# Redesigning a nanobody against an ABM domain-containing protein

Target, an ABM domain-containing protein: MALKLIAEDFIQPDCIDSVLPLYQELVEKTRTEAGCIAYDLYHDHKQIGHFVFIEEWVDRSALERHVQSEHFQRLVPQIDQYQTQAGRFTHLHGFETLLPNKEDQ

Starting nanobody, numbered sequentially rather than by an antibody scheme: EVQLVESGGGVVQPGGSLRLSCAASGFTISGLWLYWYRQAAGIERELIASIDPGDTTKYVDSVKGRFTISRDNSENTMYLQMNSLRAEDTGLYYCATYIADDDIRQTVWGQGTLVTVSS

The structures and binding effects described here may be plausible, but all are computed predictions, not measurements.

## D103F and T107M

The first candidate makes two changes in the binder's CDR3 loop. D103 has no lasting contact with the target, and T107 only grazes target D80.

Predicted binding is far weaker than for the starting sequence. The model finds no reliable pose, so there are no contacts to explain the drop or to single out either change.

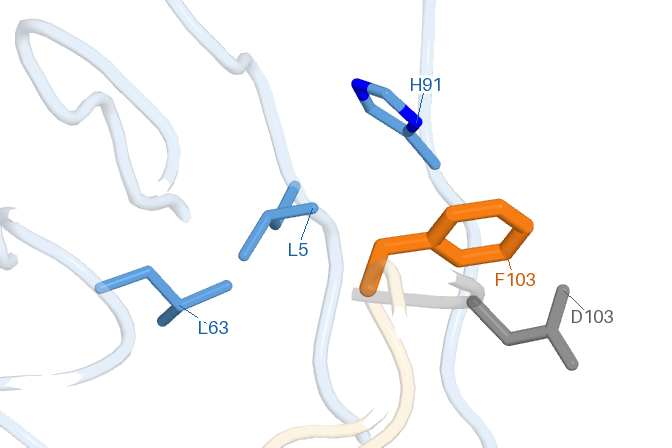
D103F near target L5, L63 and H91, with the old side chain in gray, the new one in orange and target residues in blue. Here and below, any dashes link polar atoms that lie close in one sampled model; the text goes by what most predictions agree on, which may be fewer bonds.

## Y98G and D103S

Binder Y98, also in CDR3, rests against V67, F72 and V76 on a helical part of the target. It becomes glycine, while the unengaged D103 becomes serine.

This candidate ranks far worse and cannot be placed with confidence. Glycine probably leaves that hydrophobic patch uncovered, though the serine may contribute too.

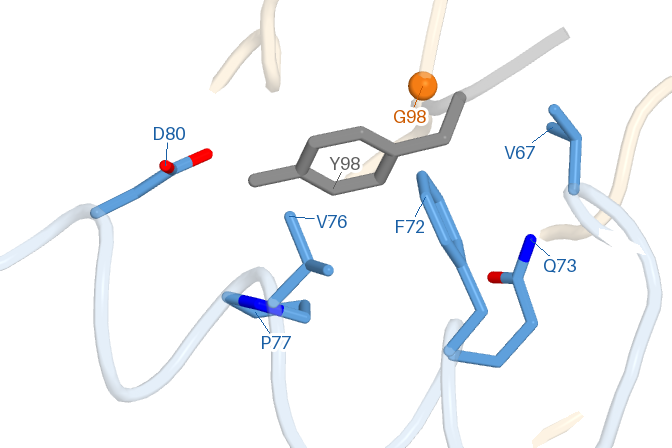
Y98G beside target V67, F72, Q73, V76, P77 and D80.

## I99P and A100L

Next along CDR3, I99 makes no consistent contact and A100 just brushes target V67. They become proline and leucine.

The calculation disfavors the pair. L100 does settle against target V67 and Q68, but binder Y35 trades a hydrogen bond to target Q73 for one to the backbone of R74. Proline may constrain the loop in a way that costs more than the leucine adds.

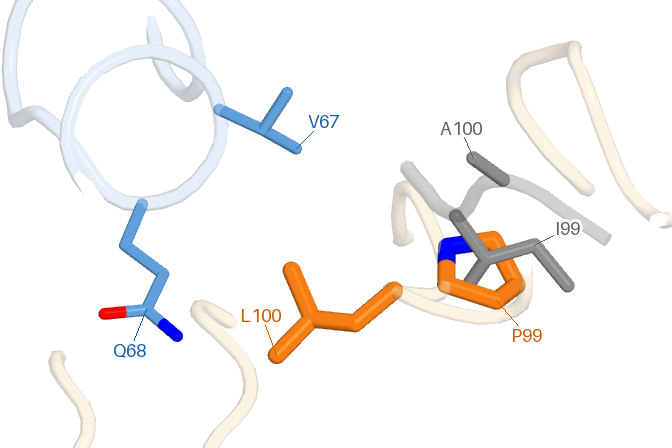
A100L and I99P near target V67 and Q68, with the old binder overlaid on the new pose.

## Y98L and R105Y

Leucine replaces binder Y98 over target V67, F72 and V76. Tyrosine replaces binder R105, which leans on the target strand residue F89.

The candidate is predicted to bind worse. Yet L98 meets target F72, Q73, V76 and P77, Y105 covers target V67, F72, V76 and F89, and binder D103 gains a backbone hydrogen bond to target H91. These contacts do not explain the loss: a busier interface need not rank higher.

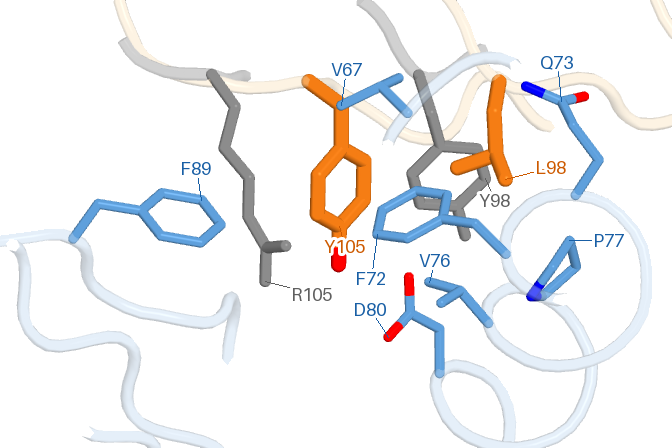
Y98L and R105Y among target V67, F72, V76, P77 and F89.

## Y98I and D102E

Here binder Y98 gives up its place on the same hydrophobic patch to isoleucine. Binder D102, in marginal contact with target R60, lengthens to glutamate.

The ranking is essentially unchanged, and the starting design remains the parent sequence. I98 lies against target F72, Q73, V76 and P77, while E102 forms a salt bridge with target R60 and a backbone hydrogen bond to H91. Isoleucine may be an adequate substitute, or the two changes may offset each other.

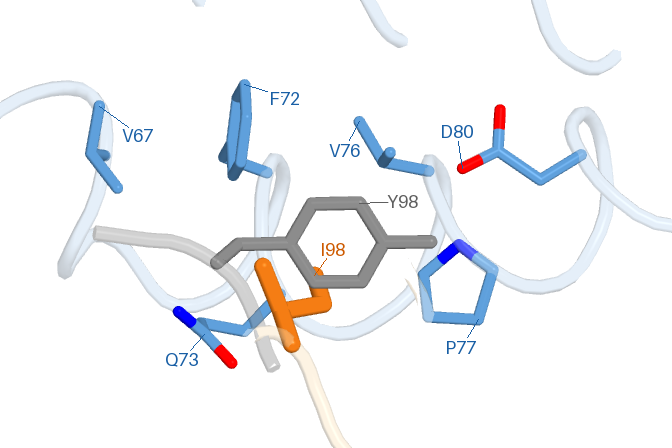
Y98I beside target V67, F72, Q73, V76, P77 and D80.

## L32F and Y35N

In the binder's CDR1, L32 has no regular target partner. Y35 sits against target P77 and hydrogen bonds to both the side chain and backbone of Q73.

With phenylalanine and asparagine in their places, predicted binding is weaker. N35 holds no stable contact, although binder W33 gains a hydrogen bond to the backbone of target Q68. Asparagine is probably too short to stand in for tyrosine, but L32F may share the responsibility.

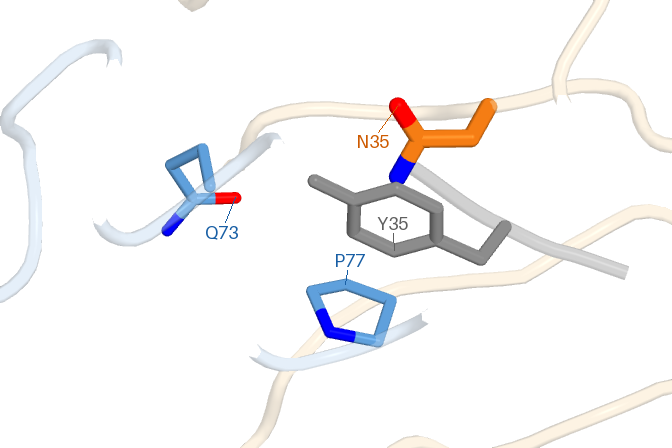
Y35N next to target Q73 and P77.

## R105V

A single change swaps the long, charged binder R105, which lies against target F89, for a compact valine.

This candidate ranks better and becomes the parent sequence. V105 keeps target F89 and adds L63, V67 and F72. Elsewhere, binder L47 meets target Q81, and binder D103 reaches target L3 and forms a salt bridge with R60. A small nonpolar side chain seems to suit this hydrophobic cluster. Size may matter, since the bulkier tyrosine, paired with Y98L, brings no such gain.

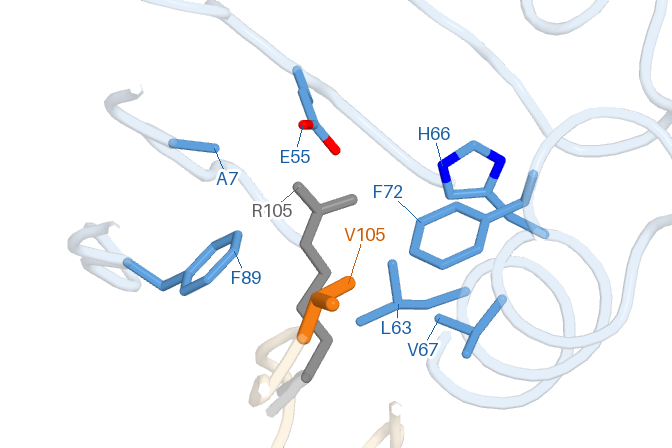
R105V surrounded by target residues including L63, V67, F72 and F89.

## Y35S

On the new parent sequence, serine replaces binder Y35, the partner of target Q73 and P77.

By the model, the result is far less likely to bind, and no dependable pose emerges. With only one change, the loss traces to position 35. Serine keeps a hydroxyl but presumably lacks the reach and packing surface of the ring.

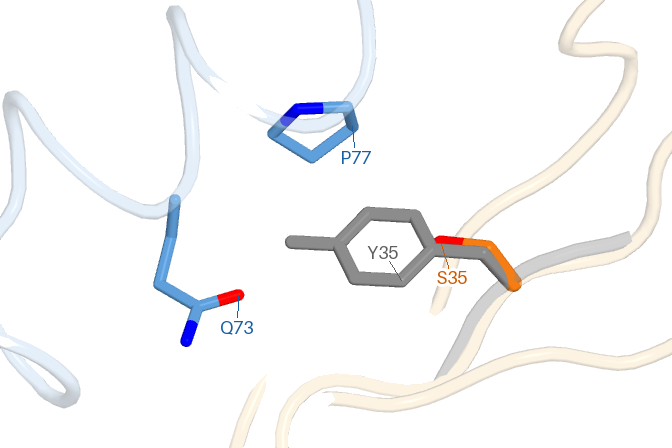
Y35S near target Q73 and P77, with the variant overlaid on the earlier design's pose.

## D103R and T107V

Binder D103 now touches target L3 and H91 and pairs with R60, while binder T107 skims target D80 and F89. They become arginine and valine.

The calculation strongly disfavors this candidate. Neither new residue keeps hold of the target. Some contacts appear elsewhere, but binder framework residues Y37 and L47 lose their hydrogen bonds to target P77 and Q81. Placing a positive charge near target R60 is a plausible cause, though it is not tested alone.

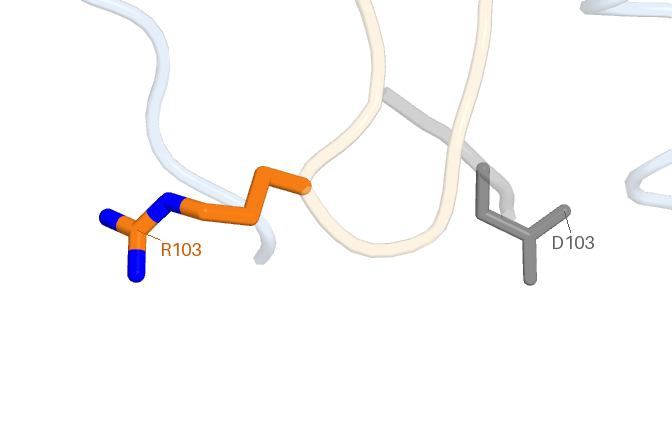
D103R with the old binder overlaid on the new pose and no target residue close enough to draw.

## D103T and V105N

Threonine replaces binder D103, the salt-bridge partner of target R60. Asparagine replaces binder V105, which nestles among target L63, V67, F72 and F89.

The candidate ranks worse. The pose shifts, T103 has no firm contact, and N105 retains only target F89. The same framework hydrogen bonds disappear again. A polar amide likely fits the hydrophobic cluster poorly, and the missing salt bridge may add to the cost.

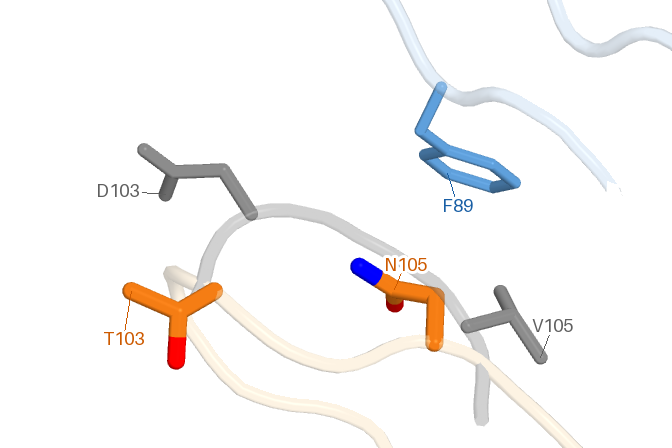
V105N and D103T with target F89, the old binder overlaid on the new pose.

## Y35E

This change puts a flexible, negatively charged glutamate where binder Y35 meets target Q73 and P77.

Predicted binding is much weaker, and the model cannot settle on a pose. Glutamate can accept hydrogen bonds, but it offers no broad nonpolar face to the proline. Together with serine and asparagine, it suggests that polar groups alone cannot replace the ring.

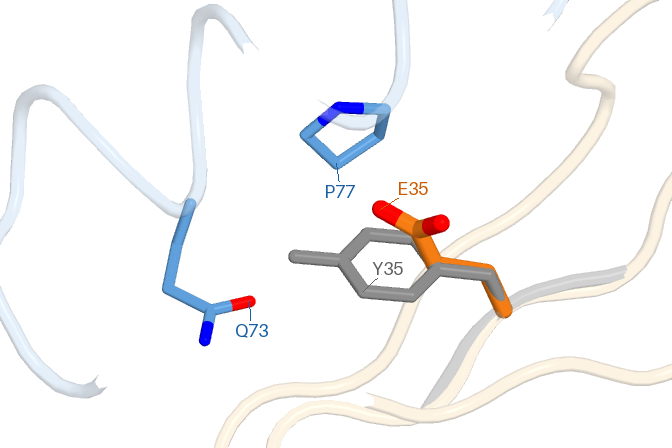
Y35E near target Q73 and P77, with the variant overlaid on the earlier design's pose.

## Y98K and I99V

In the current parent sequence, Y98 contacts target F72, V76 and P77 and hydrogen bonds to D80. It becomes lysine, while binder I99, which only brushes target V67, becomes valine.

The pair ranks far worse, with no trustworthy pose to inspect. Lysine might seem a natural partner for target D80, but a charge probably sits badly on the neighboring hydrophobic surface. The milder I99V cannot be ruled out as a contributor.

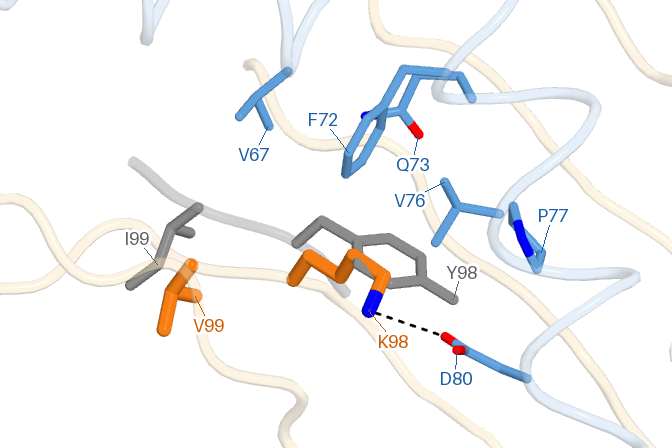
Y98K and I99V beside target V67, F72, V76, P77 and D80.

## A100F and I104L

Binder A100, now against target L63, E64 and V67, grows into phenylalanine. Binder I104, on target F89 and H91, becomes its isomer leucine.

The candidate is predicted to bind better, and both changes join R105V in the parent sequence. F100 spreads over target R60, L63 and E64, and L104 adds target L63 to its partners, while binder Y98 and D103 shed some packing. Fuller coverage around target L63 may explain the gain, but neither change can take the credit alone.

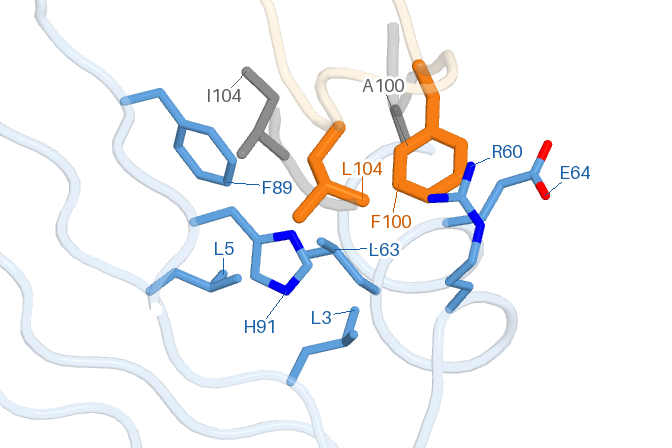
I104L and A100F among target residues including R60, L63, E64, F89 and H91.

## Y35F and T107K

Phenylalanine removes the hydroxyl of binder Y35, which hydrogen bonds to target Q73, and retains the ring that meets P77. Lysine replaces binder T107, which hardly reaches target D80.

The calculation favors this candidate, and it becomes the parent sequence. F35 stays on target P77 without the hydrogen bonds, and K107 forms salt bridges with target D9 and D80. The ring therefore looks like the essential part of residue 35. Charge pairing plausibly drives the gain, though whether Y35F helps or is merely tolerated remains open.

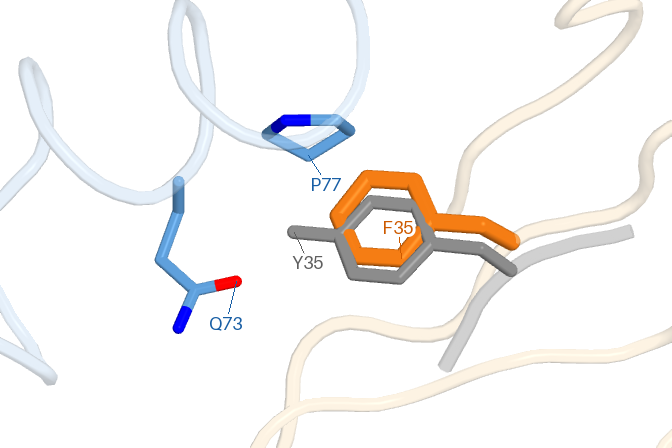
Y35F next to target Q73 and P77.

## D101S

Binder D101 makes a backbone hydrogen bond to target R60. This candidate exchanges its acidic side chain for serine.

By the model, it is less likely to bind. S101 keeps only a glancing contact with target R60. Although the lost bond involves the backbone, aspartate may support it by shaping the loop or by attracting the positive arginine.

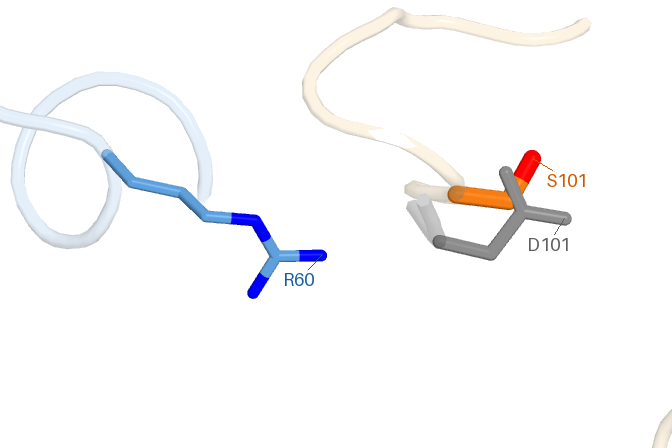
D101S beside target R60.

## F100H and L104I

Histidine replaces binder F100 on target R60, L63 and E64. Binder L104, now against target L63 and H91, returns to isoleucine.

Predicted binding is far weaker, so the parent sequence stands. H100 keeps target L63 and E64 but loses R60, and I104 only skims target F89 and H91. Binder D101 also loses its hydrogen bond to target R60, even as binder D103 gains a salt bridge there. A smaller, more polar ring and a differently branched side chain may both loosen the fit.

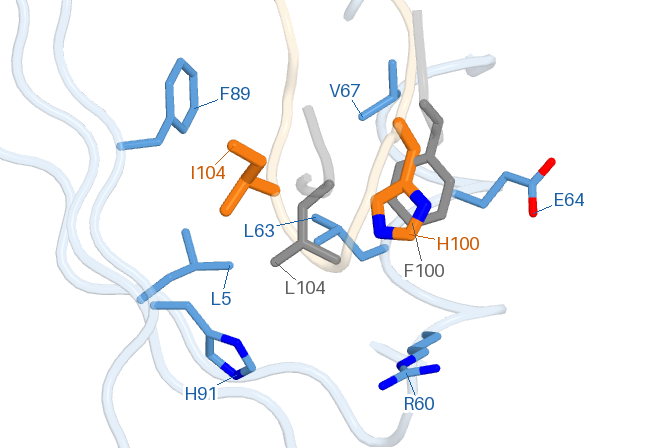
F100H and L104I among target residues including R60, L63, E64, F89 and H91.

## The final design: Y35F, A100F, I104L, R105V and T107K

The best design overall comes from the Y35F and T107K candidate. It ranks far better than the start and has a confidently predicted interface.

Final sequence: EVQLVESGGGVVQPGGSLRLSCAASGFTISGLWLFWYRQAAGIERELIASIDPGDTTKYVDSVKGRFTISRDNSENTMYLQMNSLRAEDTGLYYCATYIFDDDLVQKVWGQGTLVTVSS

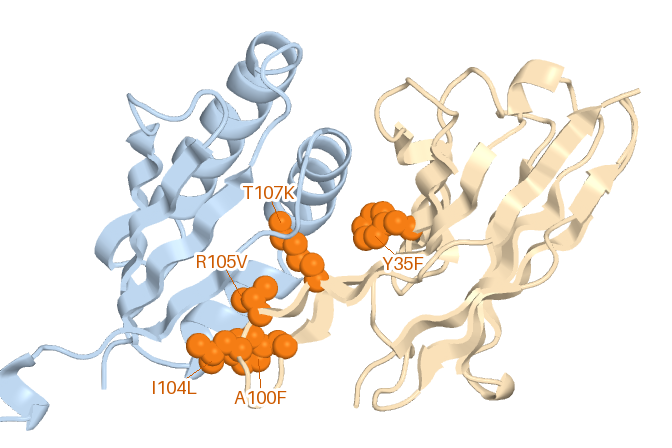
The whole final complex, with the target in pale blue, the binder in pale orange and side chains that differ from the start as orange spheres.

## What this target wants from a binder

The predictions favor a CDR3 that covers the target's hydrophobic surface with closely fitting side chains. The clearest case is a compact valine at binder position 105, against target L63, V67 and F89. Binder F100 and L104 are favored as a pair around target L63. Binder position 98 appears to need hydrophobic bulk over target F72, V76 and P77, and tyrosine there also hydrogen bonds to D80.

Outside that loop, the model prefers an aromatic ring at binder position 35 against target P77, with the hydroxyl optional. Binder W33 rests on target Q73, and framework residues Y37, R45 and L47 gather around target Q81. The favored charges complement the target's: binder K107 pairs with target D9 and D80, and binder D101 lies by target R60.

The calculations argue against small polar or acidic residues at binder position 35 and against serine at 101. With less certainty, because the changes come in pairs, they also disfavor glycine or lysine at 98, proline at 99, histidine at 100 and asparagine at 105. Every candidate that replaces binder D103 ranks lower, always alongside another change, so keeping that aspartate is the cautious choice.